Designing a minibinder against a PilZ domain

The target is a PilZ domain from Salinarimonadaceae: MLMTPPGTNHRRSERMRSFMAARILYNKGMMKVDCTIRNTSDGGAKLEVSGSVTLPEHFELHIPQRNVTRKVRLAWRQGDFCGVSFLDAAPSGAEAPPDMSDETEEQLRARIRELEGMVTKLNARIQELTSG

We start from this 78-residue minibinder: SITIADLVRFAERIGSKEALRALRDFLERLVEGPAAFVERIEATPSPAERERMVRRMRRINQRNMNAFRAELQRIANQ

This is the structural model for those sequences.
Amino acid sequence: MLMTPPGTNHRRSERMRSFMAARILYNKGMMKVDCTIRNTSDGGAKLEVSGSVTLPEHFELHIPQRNVTRKVRLAWRQGDFCGVSFLDAAPSGAEAPPDMSDETEEQLRARIRELEGMVTKLNARIQELTSG
Amino acid sequence: SITIADLVRFAERIGSKEALRALRDFLERLVEGPAAFVERIEATPSPAERERMVRRMRRINQRNMNAFRAELQRIANQ
């Protein structure tokens, strides 16, 4: 059995280097916070916003370059970065099945396994950097 | 102290999509911080300072894992 390299076709194109200016809006638009969109995907985005800013679980994201405002849910927050999920990505019009989520259980479990592997690798690296 | 494996087992025992989503979101945060942290450790030449940085990070991570376990319990009690 030949040793093959790990998957070489990463999803780097989805991480686009385009840094789009954006504005977080909540409290009926009375609160406005500038941020930078670091990347986007079909269902969400990674934002750079000062860690000193308190964000609600739900807010609007205005993107002037596209003249669009999207409703988002705060998915995670770490330091000066946060991830958001688009709530208006697939508005169900009529009798569409009541699938209220963009993610399946299978997709969630797969991502969890991937993240566990990343944590394991990071912890091993940290141990190496602090070992004599 | 709580391990990642403990949290995964708890979320799977709950079995709901909400618990799995919460775990995924927590792990996303857990990975993002340490990745940037590794770069800072690499830039720090003093072994003693590196050890202090790691101890602080691990203390914060443990506190965050304890808080997340409480969140999983709240989800389980729904």

Every structure and every effect on binding described here comes from a computer prediction, with nothing measured at the bench.

Variant 1. Computed for Leu30→Tyr/Val38→Ile: tighter binding to the target. Both edits sit in the binder's second helix. Leu30 only grazes the target's Val119, whereas tyrosine rests against it. Ile38 keeps valine's contacts with target Arg125 and Ile126 and also reaches Leu122 as the binder resettles. Larger side chains plausibly cover this mostly hydrophobic stretch of target helix better, though we cannot divide the credit between them. We carry both forward in our working design.

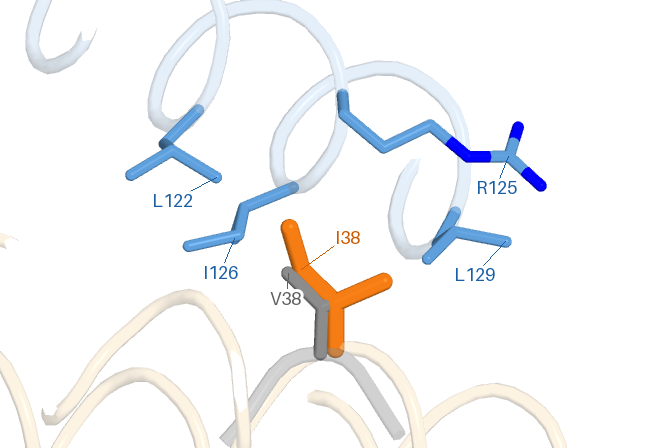
Val38→Ile, with the old side chain in gray, the new one in orange, and target Leu122, Arg125, Ile126 and Leu129 in blue. Only one of the repeated predictions is pictured each time, with dashes for its possible hydrogen bonds; the text counts only contacts that most of the models share.

Variant 2. Leu20→Tyr/Ile41→Leu is predicted to leave binding about where the working design has it. In the second helix, Tyr20 lies against the same target residues as leucine: Glu105, Leu108, Arg109 and Ile112. Position 41 meets target Leu129 with either side chain. The binder moves, and its Val31 loses target Met118, but the edited positions seem to do their old jobs. We keep neither edit.

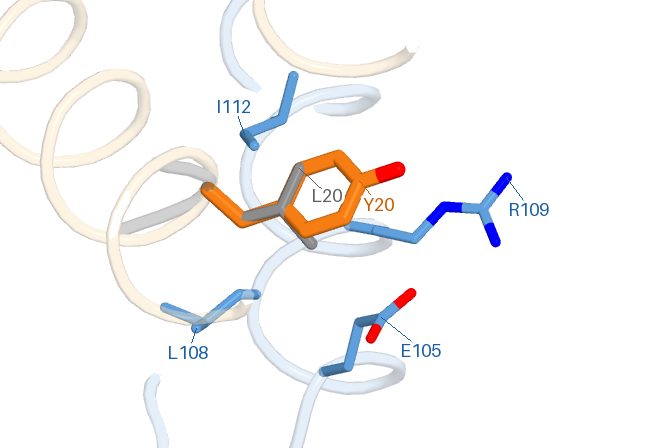
Leu20→Tyr among target Glu105, Leu108, Arg109 and Ile112.

Variant 3. Here is the call for Ala22→Trp/Leu27→Trp: predicted binding is far down. Both are second-helix positions. In the working design, Ala22 has no lasting contact with the target, while Leu27 sits against target Leu115. The variant cannot be placed reliably, so we have no new contacts to read. Tryptophan may be too bulky for the space at 27, but that is an inference. We drop both edits.

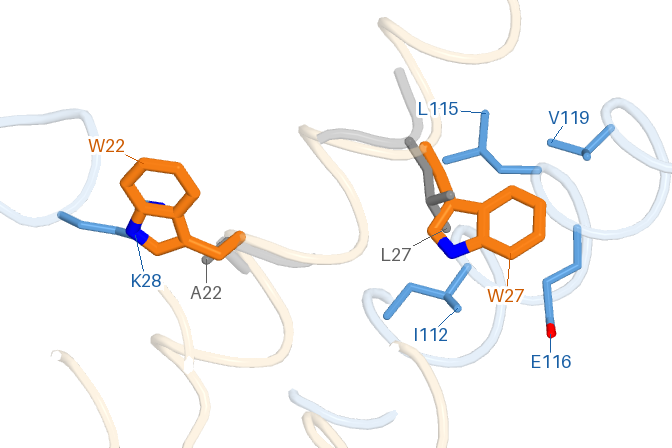
Ala22→Trp/Leu27→Trp superimposed on the working design's placement, with target Lys28, Ile112, Leu115, Glu116 and Val119.

Variant 4. Computed for Ile4→Arg/Glu28→Gln: weaker binding to the target. In the first helix, Arg4 makes fuller contact with target Val119 than isoleucine does. In the second, Glu28 forms a salt bridge with target Arg111 and leans on Leu115, whereas Gln28 retains only a hydrogen bond to Arg111. Giving up the charge pair is a likely cost, although putting arginine beside a hydrophobic residue could also hurt. The working design stands.

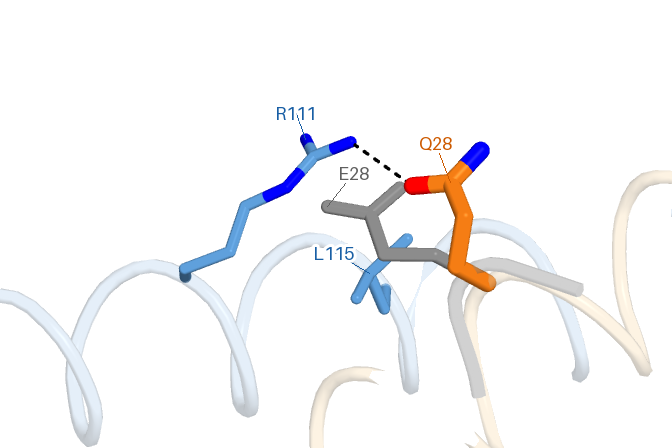
Glu28→Gln beside target Arg111 and Leu115.

Variant 5. Ile4→Val/Arg59→Glu makes no real difference to modelled binding. Valine, like isoleucine, just brushes target Val119. Position 59, in the binder's third helix, has no regular partner with either charge. The binder's Val31 slips off target Met118, again at no evident net cost. We pass on both edits.

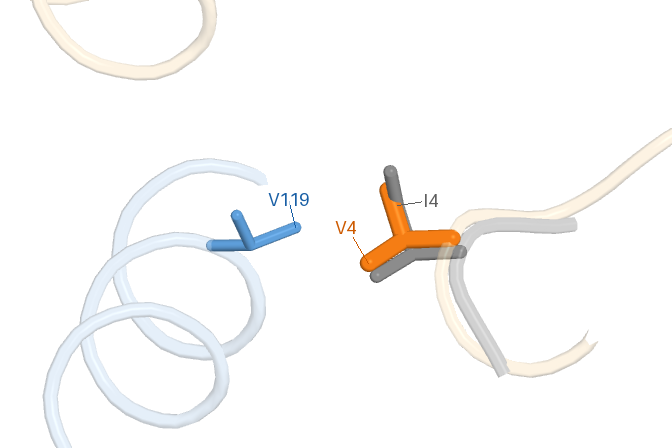
Ile4→Val near target Val119.

Variant 6. The call for Val8→His/Glu42→Tyr is that predicted binding is flat. In the first helix, Val8 touches target Glu116; histidine adds a hydrogen bond to it and reaches Ile112. In the second helix, Tyr42 trades glutamate's salt bridge with target Arg125 for a hydrogen bond, while staying against Leu129. Gains and losses may cancel, or neither may matter much. The working design is unchanged.

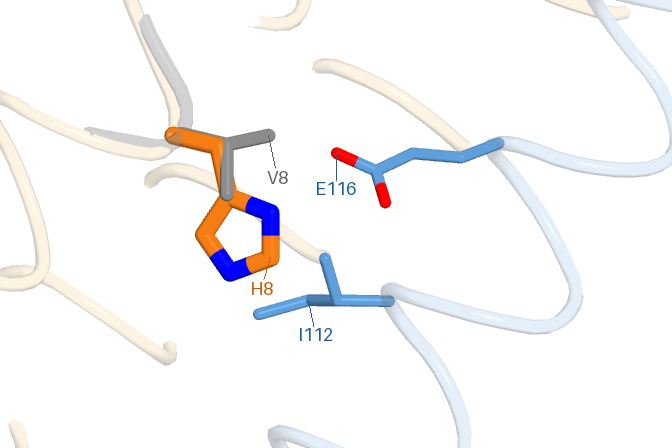
Val8→His with target Ile112 and Glu116.

Variant 7. Computed for Glu18→Asp/Glu28→Pro: much weaker binding to the target. Position 18, early in the second helix, has no consistent target contact before or after. Pro28 still touches target Leu115, but the salt bridge to Arg111 is gone, and the binder's Arg24 loses target Ile112. Proline also lacks the backbone hydrogen bond donor that a helix relies on, so it may distort the binding helix itself. We discard the pair.

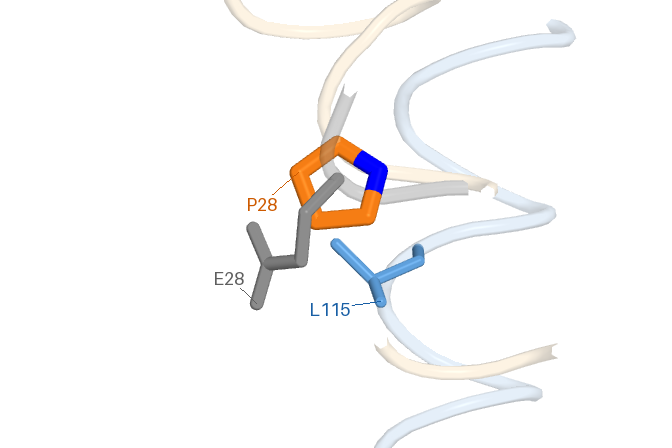
Glu28→Pro next to target Leu115.

Variant 8. Lys17→Arg/Glu18→Asp is expected to make binding about the same. Near the start of the second helix, Lys17 hydrogen-bonds to target Ser101 and the backbone of Glu103, and touches Thr104 and Leu108. Arginine keeps only the backbone bond, so the rest appear dispensable. Asp18 again has no partner, and its tolerance here points toward proline as the trouble in the previous variant. Neither edit is kept.

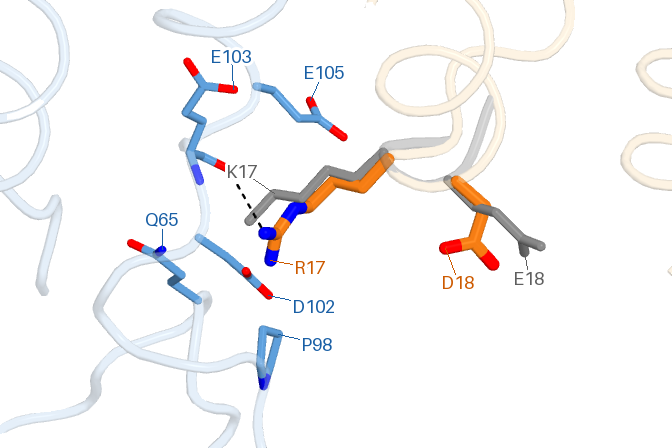
Lys17→Arg/Glu18→Asp with target Gln65, Pro98, Asp102, Glu103 and Glu105.

Variant 9. Here is the call for Arg24→Glu/Ile38→Tyr: modelled binding is down. Arg24, in the second helix, forms a salt bridge with target Glu103 and lies along Leu108, Arg111 and Ile112. Glutamate loses Ile112 and puts negative charge close to Glu103. Tyr38 keeps isoleucine's contacts and adds target Leu129. Turning attraction into repulsion is the natural suspect, though tyrosine's bulk may contribute. We stay with the working design.

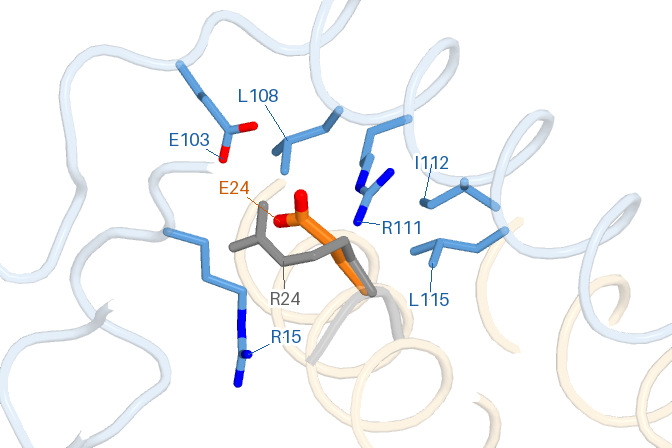
Arg24→Glu with target residues including Glu103, Leu108, Arg111 and Ile112.

Variant 10. Computed for Pro34→Asn/Ile41→Leu: tighter binding to the target. In the second helix, Pro34 rests on target Leu122, while asparagine only skims Leu122 and Ile126. Leu41 holds target Leu129 and adds Ile126, which the binder's Met57 releases as the complex rearranges. Leucine may fit this hydrophobic patch better, and removing proline may relax the helix. Remember, though, that Ile41→Leu brings no gain alongside Leu20→Tyr, so we cannot credit it alone. Both edits join the working design.

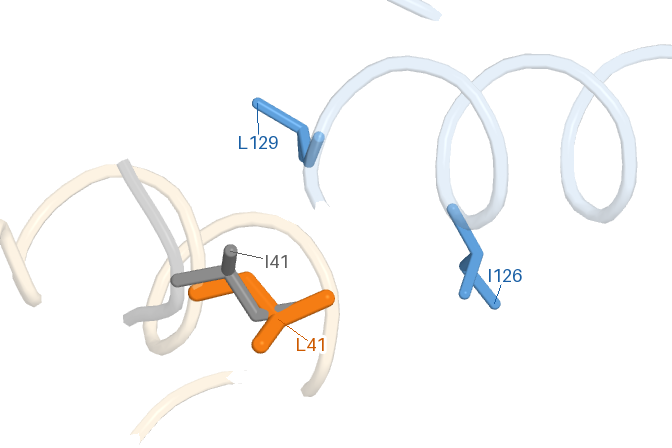
Ile41→Leu beside target Ile126 and Leu129.

Variant 11. Leu41→Glu/Phe68→Tyr makes predicted binding weaker. Glu41 gives up target Ile126 and Leu129 for a salt bridge with the target's Arg23, and the binder's Glu42 also loses Leu129. Position 68, in the third helix, has no stable target contact either way. The new charge pair apparently does not repay the lost hydrophobic packing. We take neither edit.

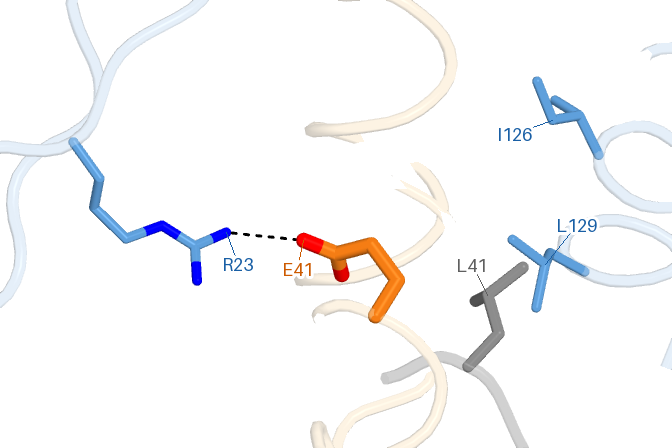
Leu41→Glu with target Arg23, Ile126 and Leu129.

Variant 12. For Val8→Thr/Phe68→Asp, the call is that computed binding is flat. Threonine is about the size of valine, and its hydroxyl turns a simple contact with target Glu116 into a hydrogen bond. Asp68, like phenylalanine, has no regular partner on the target. As with histidine at position 8, a bond to Glu116 comes with no visible benefit. The working design stays.

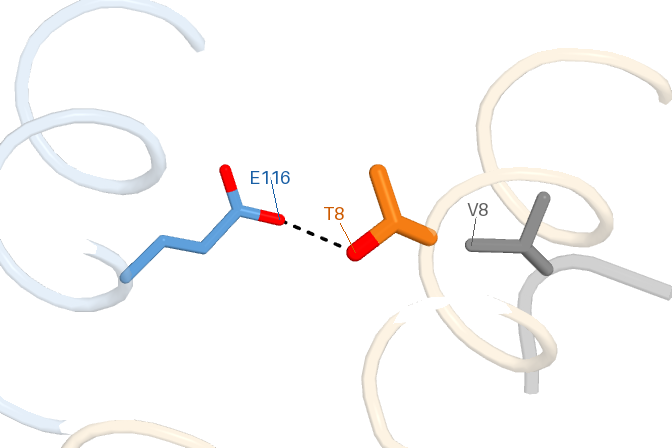
Val8→Thr next to target Glu116.

Variant 13. Computed for Leu23→Phe/Leu27→Lys: far weaker binding to the target. In the second helix, Phe23 keeps leucine's contact with target Ile112. Lys27 still lies against target Leu115 and even gains a salt bridge with Glu116, which the binder's Val8 no longer touches. Those contacts alone hardly explain so large a fall. Partly burying a charge at 27 may be costly, or the ring at 23 may crowd the interface. Both edits are dropped.

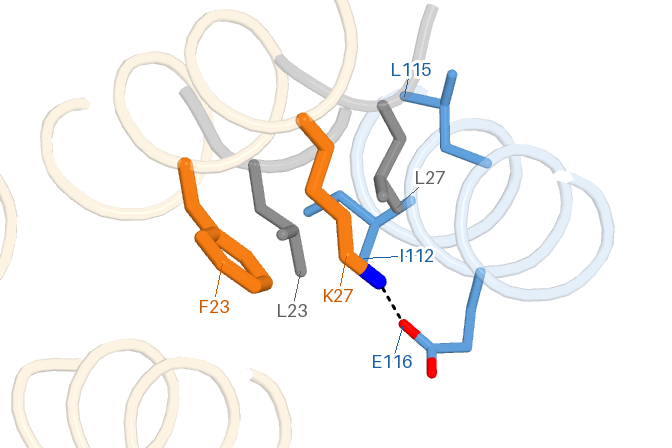
Leu23→Phe/Leu27→Lys with target Ile112, Leu115 and Glu116.

Variant 14. Gly15→Val/Asp25→Glu leaves expected binding much as it is. Gly15, in the loop between the binder's first two helices, has only glancing contact with target Glu105 and Arg109, and valine loses even that. Position 25, in the second helix, engages the target with neither acid. These sites seem peripheral, and we keep the working design.

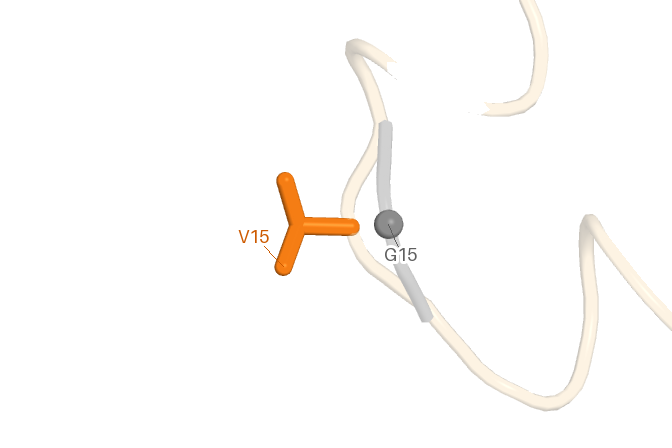
Gly15→Val, with no target residue close enough to draw.

Variant 15. Here is the call for Arg40→His/Glu42→Asp: predicted binding is level. Position 40, in the second helix, has no persistent target contact in either form. Asp42, although shorter than glutamate, preserves both the salt bridge to target Arg125 and the contact with Leu129, which probably explains why so little changes. Neither edit goes forward.

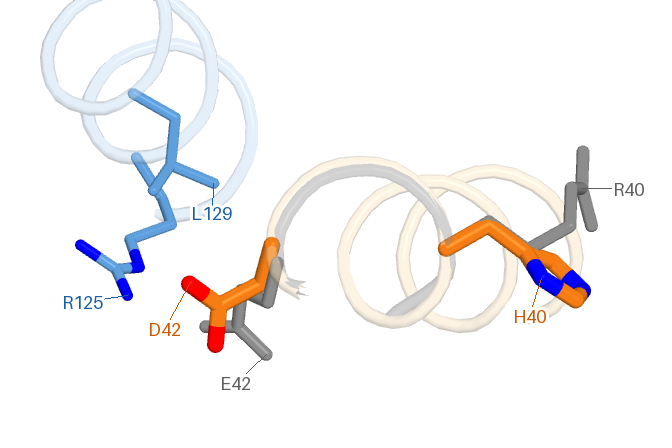
Arg40→His/Glu42→Asp with target Arg125 and Leu129.

Variant 16. Computed for Ala22→Asp/Gly33→Gln: essentially unaltered binding to the target. Neither of these second-helix positions holds a target contact before or after. Position 22 evidently accepts a small charged residue, though that does not tell us whether it has room for tryptophan. The working design carries on unchanged.

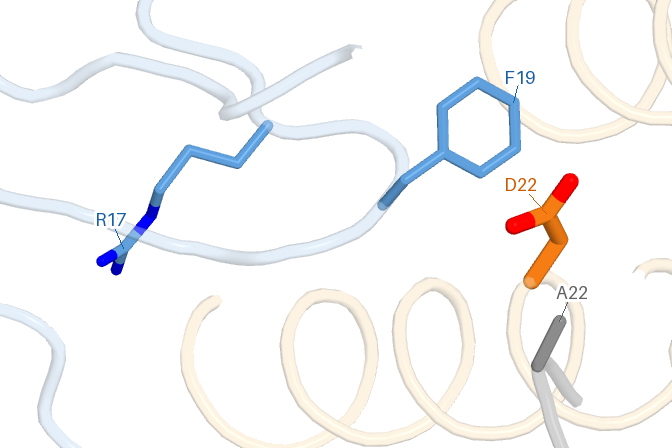
Ala22→Asp with target Arg17 and Phe19.

Variant 17. Arg29→Met/Val54→Gly makes modelled binding little different. In the second helix, Arg29 has no settled partner, whereas methionine reaches target Lys46 and Trp76, outside the helix we have been following. In the binder's third helix, Val54 meets target Ile126 and Thr130, while glycine merely brushes Thr130. The binder's Asn34 and Leu41 pick up Ile126 and Thr130 respectively, so new contacts may offset the missing side chain. We adopt neither edit.

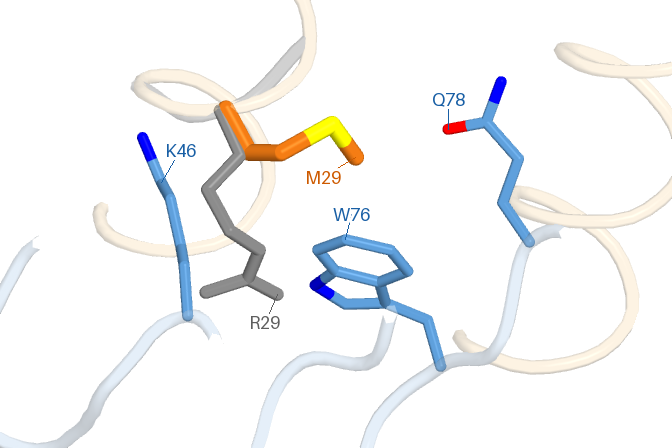
Arg29→Met with target Lys46, Trp76 and Gln78.

Variant 18. The call for Glu32→Ala/Phe68→Ala is that predicted binding is flat. These positions, in the second and third helices, have no regular target contact with either the original side chains or alanine, so trimming them seems to take nothing from the interface. We leave the working design alone.

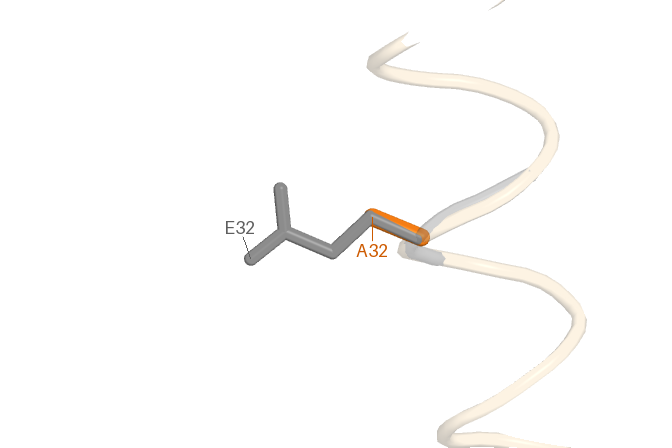
Glu32→Ala, with no target residue near enough to show.

The best design overall is therefore variant 10, which carries Leu30→Tyr/Pro34→Asn/Val38→Ile/Ile41→Leu and is predicted to bind far better than our starting point, with a confidently modelled interface.

Here is its sequence: SITIADLVRFAERIGSKEALRALRDFLERYVEGNAAFIERLEATPSPAERERMVRRMRRINQRNMNAFRAELQRIANQ

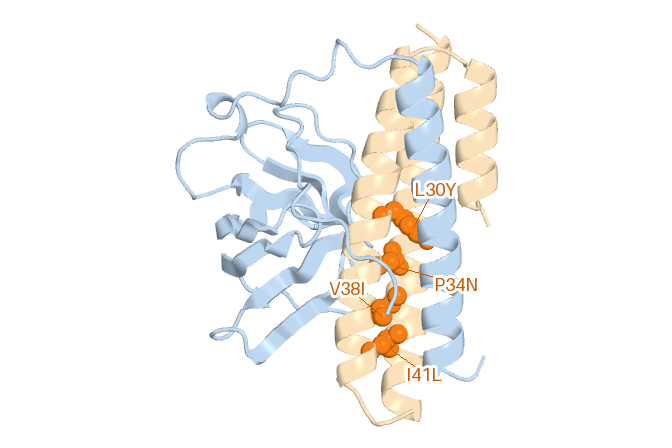
The whole final complex, with the target in pale blue, the binder in pale orange, and side chains that differ from the start as orange spheres.

So what does this target want? The predictions favor a binder helix that lays hydrophobic side chains along the target's helix from Leu108 to Leu129. Binder Leu20 and Leu23 cover target Ile112, and binder Leu27 and Val31 cover target Leu115. Further along, binder Tyr30 meets target Val119, while binder Ile38 and Leu41 share the patch of target Leu122, Ile126 and Leu129. Both predicted gains come from paired edits in this latter stretch, one of which also replaces Pro34 with asparagine.

Along the edges, the predictions favor complementary charges: binder Arg24 opposite target Glu103, and binder Glu28 opposite target Arg111. Binder position 42, facing target Arg125, is more forgiving and accepts glutamate, aspartate or tyrosine.

What to avoid is inferred from paired edits. The largest predicted losses accompany tryptophan or lysine at binder position 27 and proline at 28, and plain losses accompany glutamine at 28 or glutamate at 24 or 41. An extra hydrogen bond or salt bridge guarantees nothing, so the predictions favor fitting the hydrophobic surface first and preserving the charge pairs beside it.